# Designing a minibinder against a universal stress protein

How do you grip a surface that mixes exposed backbone, greasy side chains and charges? A strand edge offers hydrogen bonds, a nonpolar patch offers surface to bury, and water competes for every polar group. That is the problem posed by our target, a nucleotide-binding universal stress protein of the UspA family.

Here is the target: MDTIVVPVAHHNRWNRQVANIAAELEDVSDTRALVVYQFTDDLESTIEHLDVDRQAADVDELAARKSGVAEMVETLDERGMSCSVRGIETAEEKGEELLNLVKAEDADRIYMYSRKRSPAGKAIFGSGLQTVLFNSSVPVVVVPPNIE

And here is the starting minibinder, 84 residues long: SRLRDVVIYVNLKRLENEDSVSQIRQKMLSFAERAVVSPKALRQLISALSSLAERAQKKNPKIARKLRSRVKFVRRVLRKVERS

The predicted pose of the binder on its target:
């Protein structure tokens, strides 16, 4: 059983694209996905929006309620891949926290989206993606944004 | 198709177990291998990873196994691309 880490993107279209690529490339019957939502400065507002006691809040449950997470999970499930949800609170470095999760879960691969391409077609890497690409001990699959 | 735009990155400098990696790293330098999802690029990546796994086998069989596991994944991708 292989484990892949799949952080959620800002847009549901990108989440569907990443999920579909992962399901296409993986042996879905022998792979599980960790769908990851990284709370930056939105954890407190999420708690208030859902009317949940902050002291009793389960970060994974809060992550599961995000629409981008729901979209990723639904798409992976439709494709027959087992998945579970992880919420992590990221204070400073998104890429580093993803790599910490990969190590803790003994994950085999990471799927990342790339937000933009340059006019020359070169992927433009945000700091989180750069950190992952340069420091990951496991393969990283980079899915570029919608180009159709 | 959407597969033609995917890139696979493998960072050979960041194999786990730093002591074992340093011995292999002398031959690899600051190497990062990537493949655009095409049969030619994928075969080149498979060849590079397989060669590294073979060279690592005697000194670090754990690293060699990890490299072979990555070869297995890239071969699966190659089969998907060739069938599409």
């Amino acid at each position: 059983m292989d484990t892949i880490v799949v952080p959620v993107a800002h847009h549901n279209r990108w989440n569907r694209q990443v999920a579909n690529i992962a399901a296409e490339l993986e042996d879905v019957s022998d792979t599980r996905a960790l769908v990851v939502y990284q709370f930056t400065d939105d954890l407190e507002s999420t708690i208030e929006h859902l009317d949940v006691d902050r002291q009793a809040a389960d970060v994974d449950e809060l992550a599961a309620r995000k629409s981008g997470v729901a979209e990723m999970v639904e798409t992976l499930d439709e494709r027959g891949m087992s998945c579970s949800v992880r919420g992590i609170e990221t204070a400073e470095e998104k890429g580093e926290e993803l790599l910490n999760l990969v190590k803790a879960e003994d994950a085999d691969r990471i799927y990342m989206y790339s937000r933009k391409r340059s006019p020359a077609g070169k992927a433009i890497f945000g700091s989180g993606l750069q950190t992952v690409l340069f420091n990951s001990s496991v393969p990283v699959v980079v899915v570029p944004p919608n180009i159709e | 198709s959407r597969l033609r735009d995917v890139v696979i990155y493998v960072n050979l400098k960041r194999l786990e177990n730093e002591d074992s990696v340093s011995q292999i790293r002398q031959k690899m330098l600051s190497f990062a291998e990537r493949a655009v999802v095409s049969p030619k690029a994928l075969r080149q990546l498979i060849s590079a990873l397989s060669s590294l796994a073979e060279r690592a086998q005697k000194k670090n069989p754990k690293i060699a196994r990890k490299l072979r596991s990555r070869v297995k994944f890239v071969r699966r991708v190659l089969r998907k691309v060739e069938r599409s």

All the structures are computed, so every effect on binding is a prediction drawn from them, with no measurement behind it.

At the outset, the binder's first strand pairs with target V140 and V142. Its opening loop lies against target I21, E24 and L25, and its fourth helix runs from target P139 to L25. Each mutant carries substitutions in the binder and is compared with the current lead, the best design so far.

## L3G and K80D

Together, L3G and K80D make binding far less likely, by the model. Binder L3 rests on target E24 and L25, while K80, in the fourth helix, grazes E24. The mutant has no reliable placement, so we can only infer that removing a nonpolar side chain and putting an acid near a glutamate is a bad combination.

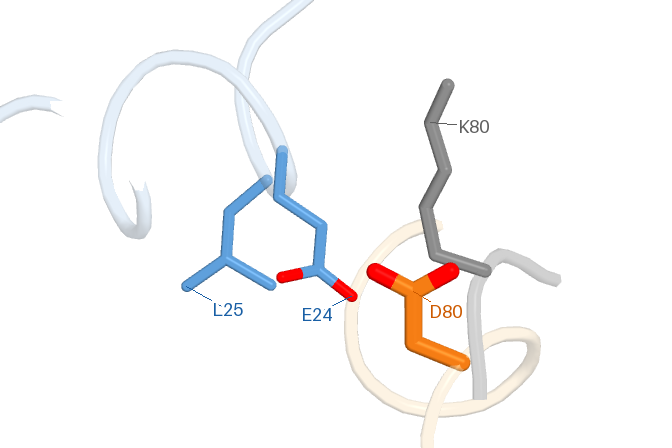
K80D beside target E24 and L25, with the old side chain gray, the new one orange and target residues blue. In every panel, a dashed line is a polar contact in that particular model; the description keeps to bonds found in a majority of the models.

## D5G and R70H

D5G with R70H is predicted to stabilize the complex, and both are carried forward. Loop residue 5 gives up its salt bridge to target R117. In the fourth helix, histidine stays on target P139 but lacks arginine's hydrogen bond to the S137 backbone. These losses do not explain the gain, though glycine may let the loop relax.

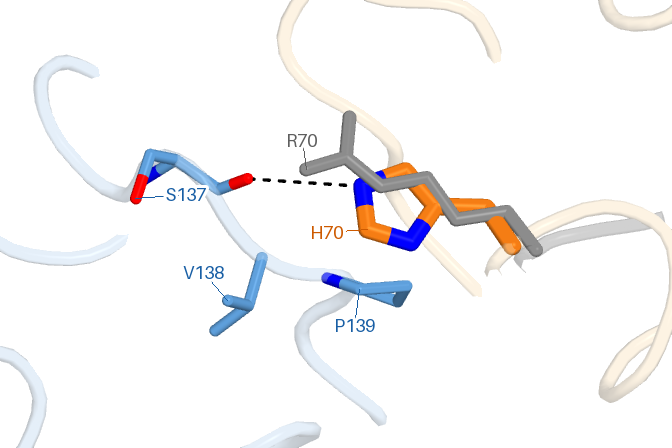
R70H beside target S137, V138 and P139.

## R4E and N11D

R4E and N11D give a poorer predicted binder. Loop residue 4 only brushes the target either way. On the binder strand, however, N11 hydrogen-bonds to the backbone of target L133 and F134, and D11 does not. An amide can donate to backbone carbonyls where a carboxylate cannot, which plausibly contributes.

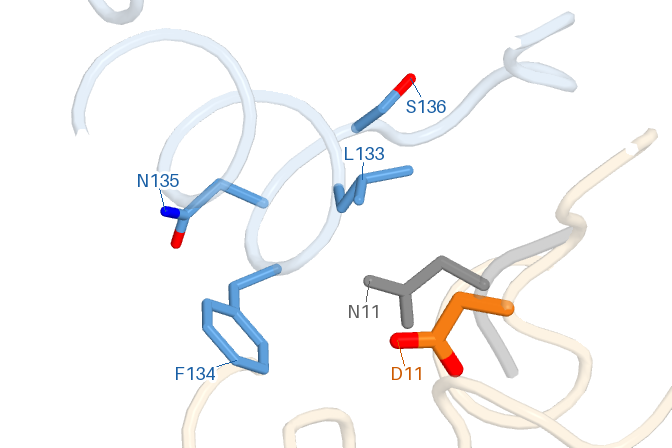
N11D with target L133 through S136.

## R2N and F73D

R2N plus F73D is predicted to destabilize the complex greatly. Loop residue 2 trades a salt bridge with target E24 for contact with I147. In the fourth helix, F73 covers target R109 and V141; aspartate pairs with R109 but leaves V141 and sits near target D2. The new salt bridge seems a poor exchange for aromatic packing.

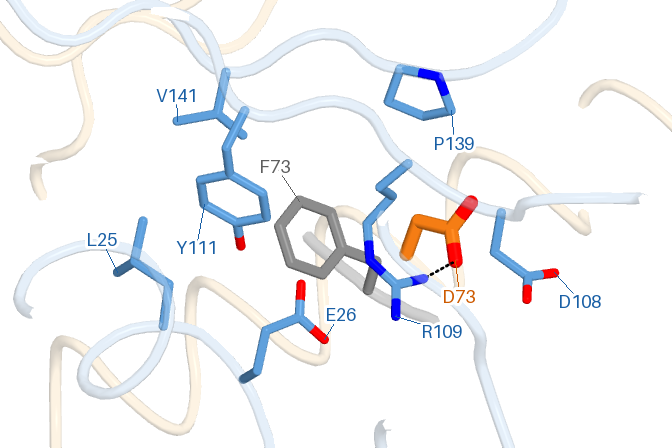
F73D among target residues including R109, P139 and V141.

## G5D and F31L

With G5D and F31L, the mutant is less likely to bind, by the model. Aspartate restores the salt bridge to target R117, while loop residue 31 loses its contact with target F134. Either substitution could be responsible, but recovering that bridge is evidently not enough.

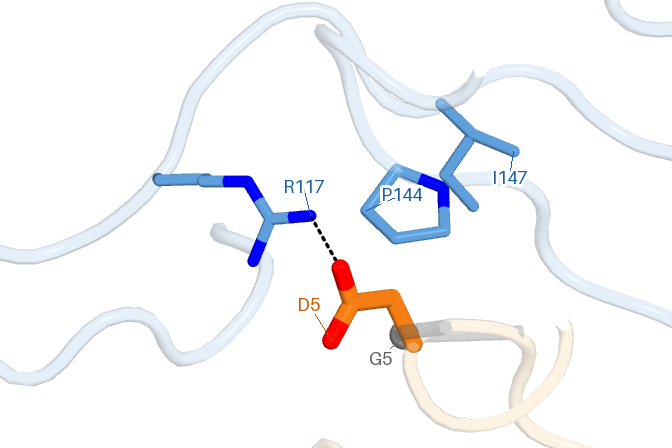
G5D near target R117, P144 and I147.

## K13R and V77G

K13R and V77G yield a much poorer predicted binder. Arginine, in the first helix, gains a hydrogen bond to the backbone of target F134. Meanwhile, binder position 77 nearly lets go of target L25. Glycine is the likelier culprit, since it removes packing and tends to loosen helices.

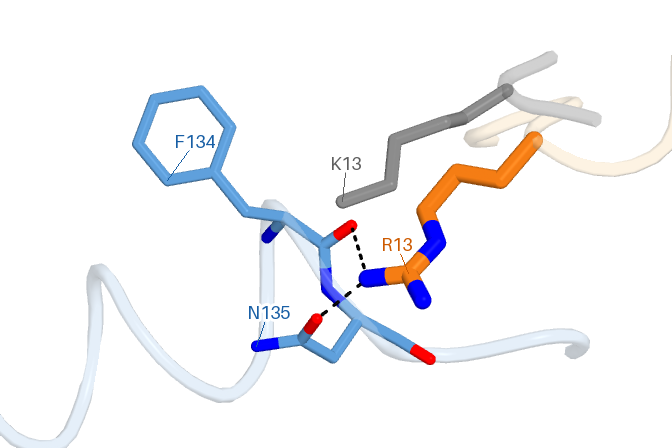
K13R beside target F134 and N135.

## K13A and F31W

The model finds binding far less likely with K13A and F31W. In the current lead, K13 skims target F134 and N135, and F31 leans on F134. Tryptophan may be too bulky there, but the mutant's position is too uncertain to tell.

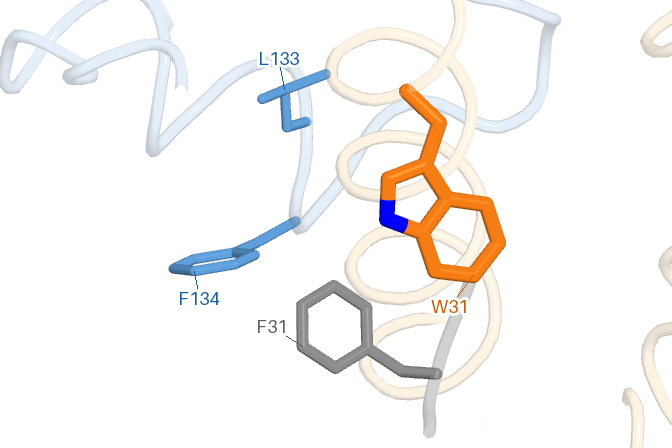
F31W, overlaid on the earlier design's pose, beside target L133 and F134.

## Y9Q and L29P

Y9Q and L29P make a better predicted binder, which becomes the current lead. On the strand, tyrosine lies against target F125, L133 and V142. Glutamine keeps the L133 contact and the pairing with target V140, and adds a hydrogen bond to the L133 backbone. That bond may help, although proline could also contribute by stiffening a loop, despite making no lasting target contact.

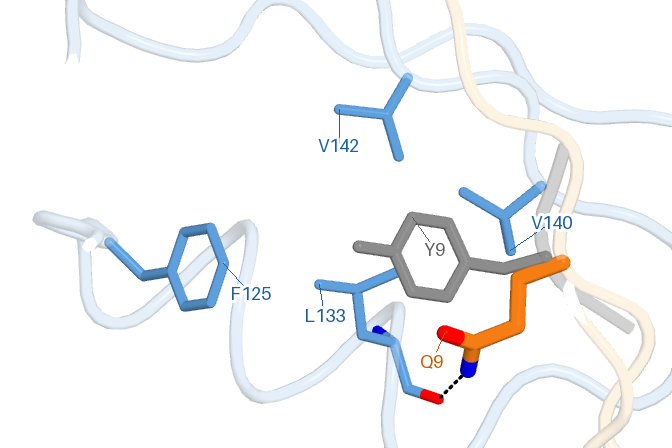
Y9Q with target F125, L133, V140 and V142.

## R2H, L3F and K80Y

R2H, L3F and K80Y are predicted to destabilize the complex severely. Both loop residues lose contact with target I21. Binder K80, which by now hydrogen-bonds to the backbone of target E24 and E26, gives way to a tyrosine that simply rests on E24. We cannot separate these losses.

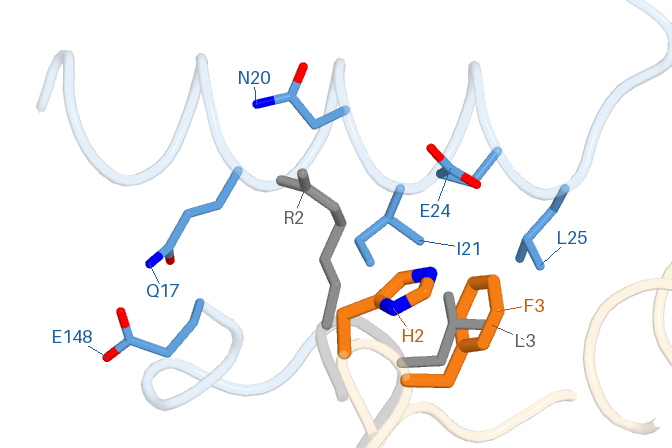
R2H and L3F near target N20, I21, E24 and L25.

## V7F and V10I

V7F with V10I leaves predicted binding about unchanged, so neither is kept. Phenylalanine preserves the strand pairing and adds packing against target F125 and V142, while isoleucine sits on P139 as valine does. Binder N11 loses its hydrogen bond to target L133, perhaps offsetting the added packing.

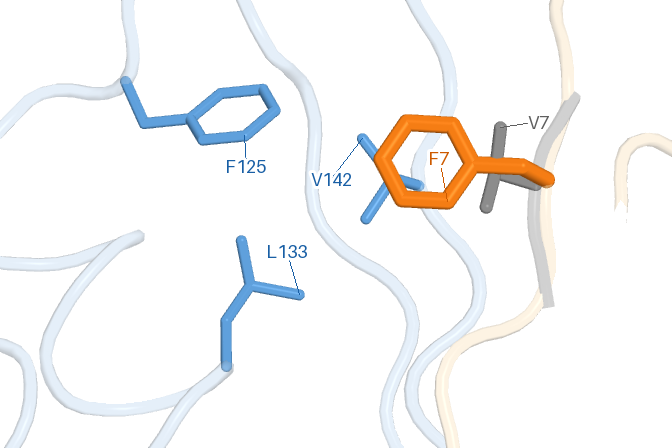
V7F beside target F125, L133 and V142.

## V6M and V7A

V6M and V7A lower the modeled likelihood of binding. Loop residue 6 moves from target I21 and P144 to L25 and V141, and binder L3 loses target I21 and E24. Alanine keeps the backbone bond to target V142, so the trouble may be a displaced loop, or alanine's weaker preference for strands.

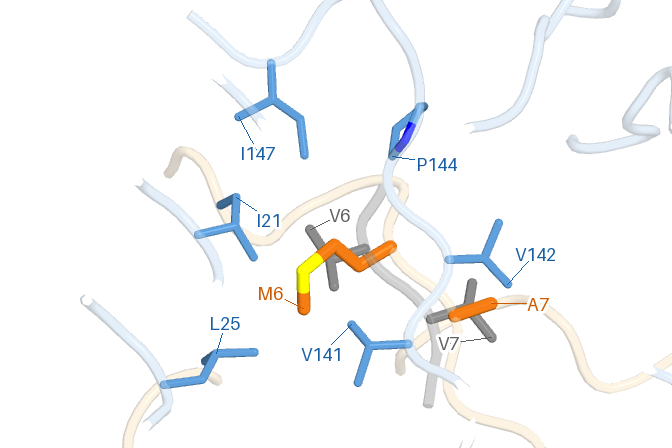
V6M and V7A among target I21, L25, V141, V142 and P144.

## V7K and R14T

V7K plus R14T is a poorer predicted binder. Again the strand pairing at position 7 survives. In the first helix, R14 stretches along target N135, S136 and S137 and hydrogen-bonds to N135, whereas threonine reaches only S137. The shorter reach is a reasonable suspect.

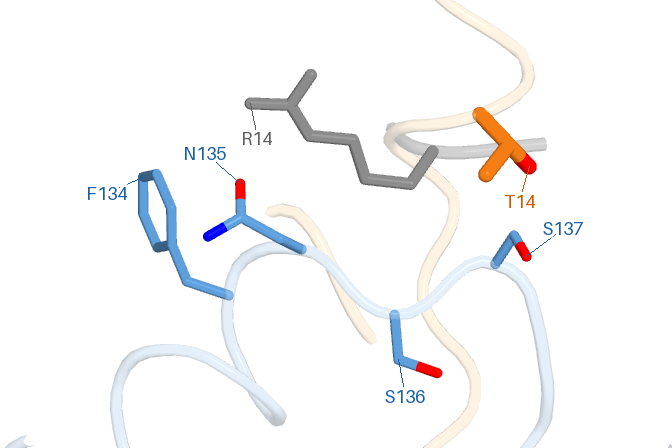
R14T with target F134 through S137.

## R2M, L3R and H70V

R2M, L3R and H70V make little predicted difference, and the current lead stays. Methionine maintains contact with target N20 and I21, and valine with P139. Arginine at position 3 gives up target I21 and L25 but forms a salt bridge with E24, so charge pairing may compensate for lost nonpolar contact.

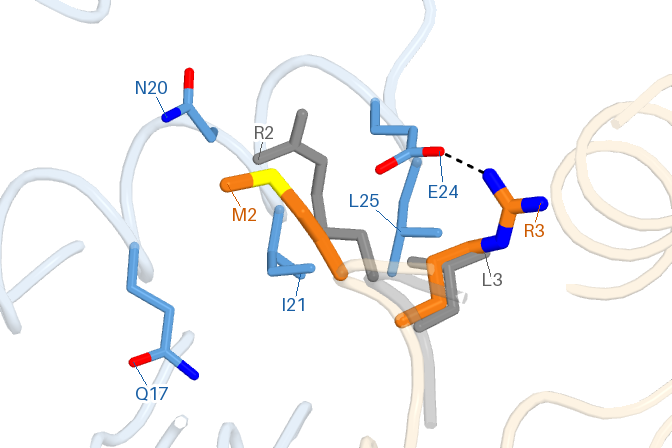
R2M and L3R near target N20, I21, E24 and L25.

## L3E, L15F and K80V

L3E, L15F and K80V are predicted to destabilize the complex. Now binder position 3 presents an acid to target E24, and repulsion presumably replaces packing. Valine touches E24 without lysine's hydrogen bonds to the target backbone, while residue 15, in the first helix, hardly reaches target S137 in either form.

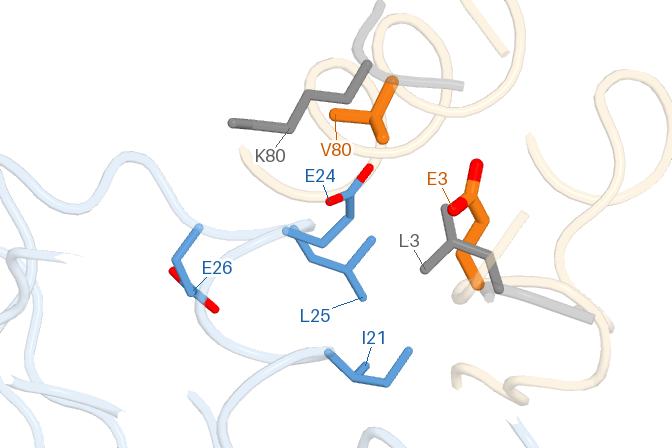
L3E and K80V with target I21, E24, L25 and E26.

## R76M and K80P

With R76M and K80P, binding is less likely, by the model. Methionine stays against target E26 and D27 but cannot make arginine's salt bridge to E26. Proline has no persistent target contact and, lacking a backbone NH, may disturb the end of the fourth helix.

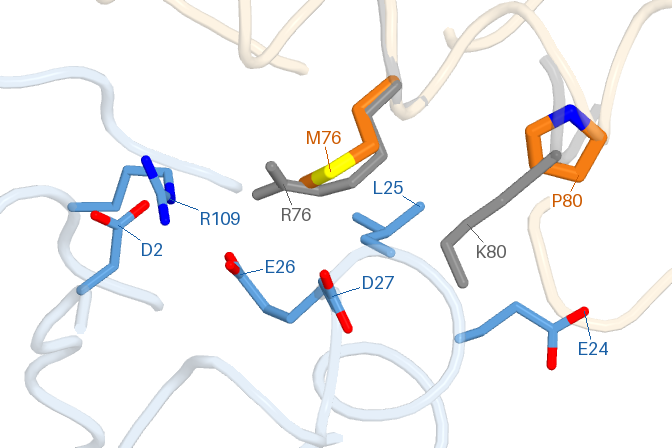
R76M and K80P near target E24 through D27.

## Q9I and F73D

Q9I and F73D produce a far poorer predicted binder. Isoleucine retains the strand pairing but loses glutamine's hydrogen bond to target L133. Aspartate again bridges to target R109, abandons V141 and approaches D2. Both mutants containing F73D fare very badly, which casts suspicion on it without isolating it.

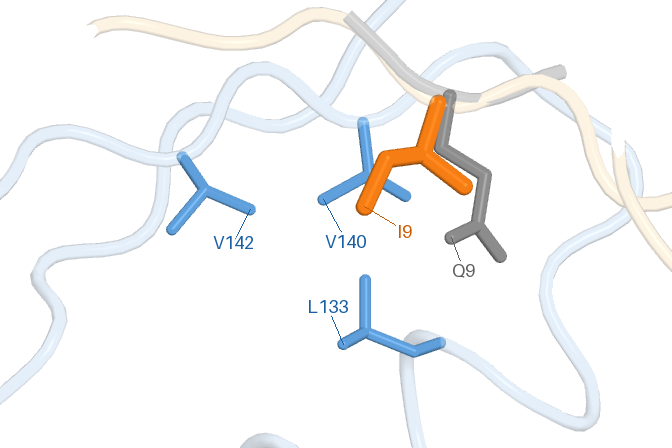
Q9I beside target L133, V140 and V142.

## R2P and R76F

Predicted stability holds roughly level with R2P and R76F, and neither is adopted. Proline largely withdraws from target N20 and I21. Phenylalanine forfeits the salt bridge to target E26 but spreads over L25, E26 and D27, suggesting that broad packing can stand in for that bridge.

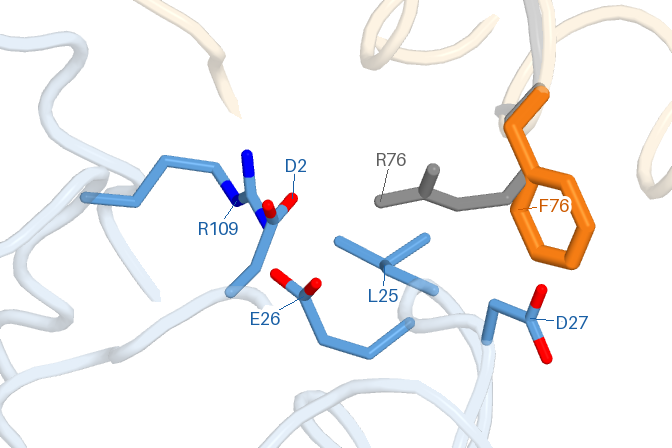
R76F with target L25, E26, D27 and R109.

## N11W, R14L and H70L

N11W, R14L and H70L are predicted to destabilize the complex sharply. Tryptophan keeps a hydrogen bond to target F134 but loses the one to L133. Binder L14 retains only target S137, while L70 stays on P139. The whole binder shifts, and its R2 and L3 come off target I21, possibly to accommodate the bulky indole.

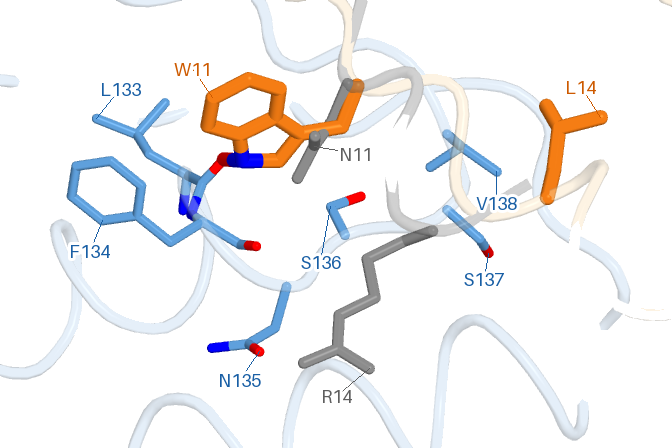
N11W and R14L along target L133 through V138.

## L3F, V7F and K80V

L3F, V7F and K80V give a better predicted binder, and all are kept. Binder F3 covers target I21, E24 and L25, and F7 adds packing on F125 and V142. Binder V80 rests on target E24 without lysine's hydrogen bonds, while R76 trades its salt bridge for bonds to the target backbone at L25 and E26. Each substitution has appeared in a mutant that fails to advance, so context seems to matter.

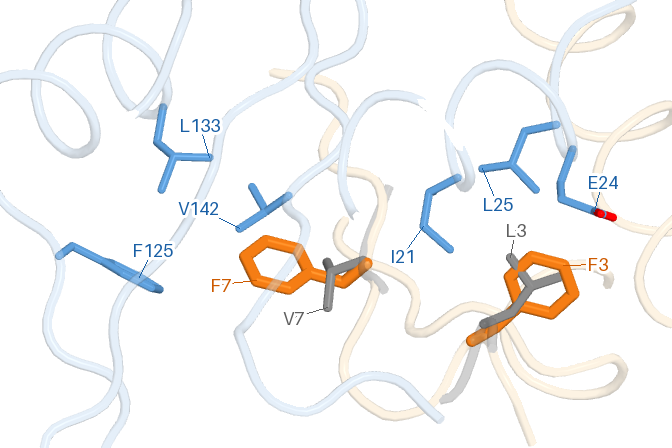
L3F and V7F with target I21, E24, L25, F125 and V142.

## D5G, R70H, Y9Q, L29P, L3F, V7F and K80V together

These substitutions make up the best design overall, a far better predicted binder than the start, with a confidently modeled interface.

Its sequence is: SRFRGVFIQVNLKRLENEDSVSQIRQKMPSFAERAVVSPKALRQLISALSSLAERAQKKNPKIARKLRSHVKFVRRVLRVVERS

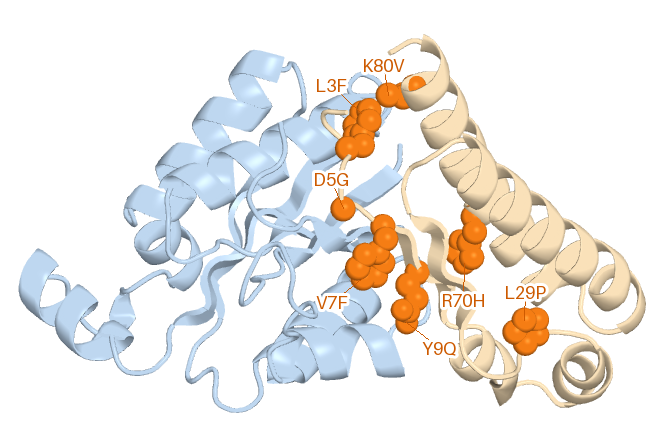
The final complex, with the target pale blue, the binder pale orange and side chains that differ from the start as orange spheres.

So what does this target want? Because the substitutions come in groups, the answer is an inference. The predictions favor a binder strand paired through positions 7 and 9 with target V142 and V140. They favor amides at 9 and 11 that can bond to the target backbone around L133 and F134, a long arginine at 14, and phenylalanine retained at 31.

Around that strand, they favor nonpolar cover: binder F3, V6 and V77 over the patch formed by target I21 and L25, F7 against target F125, V10 on target P139, and F73 over target V141. Glycine suits position 5 and valine can serve at 80, while positions 2, 70 and 76 allow some variety.

The predictions disfavor acids at binder positions 3, 11, 73 and 80, glycine in place of a packing side chain, proline at 80, and tryptophan at 11 or 31. Nor do they reliably reward a new salt bridge, so always ask what packing or hydrogen bond you are giving up to make one.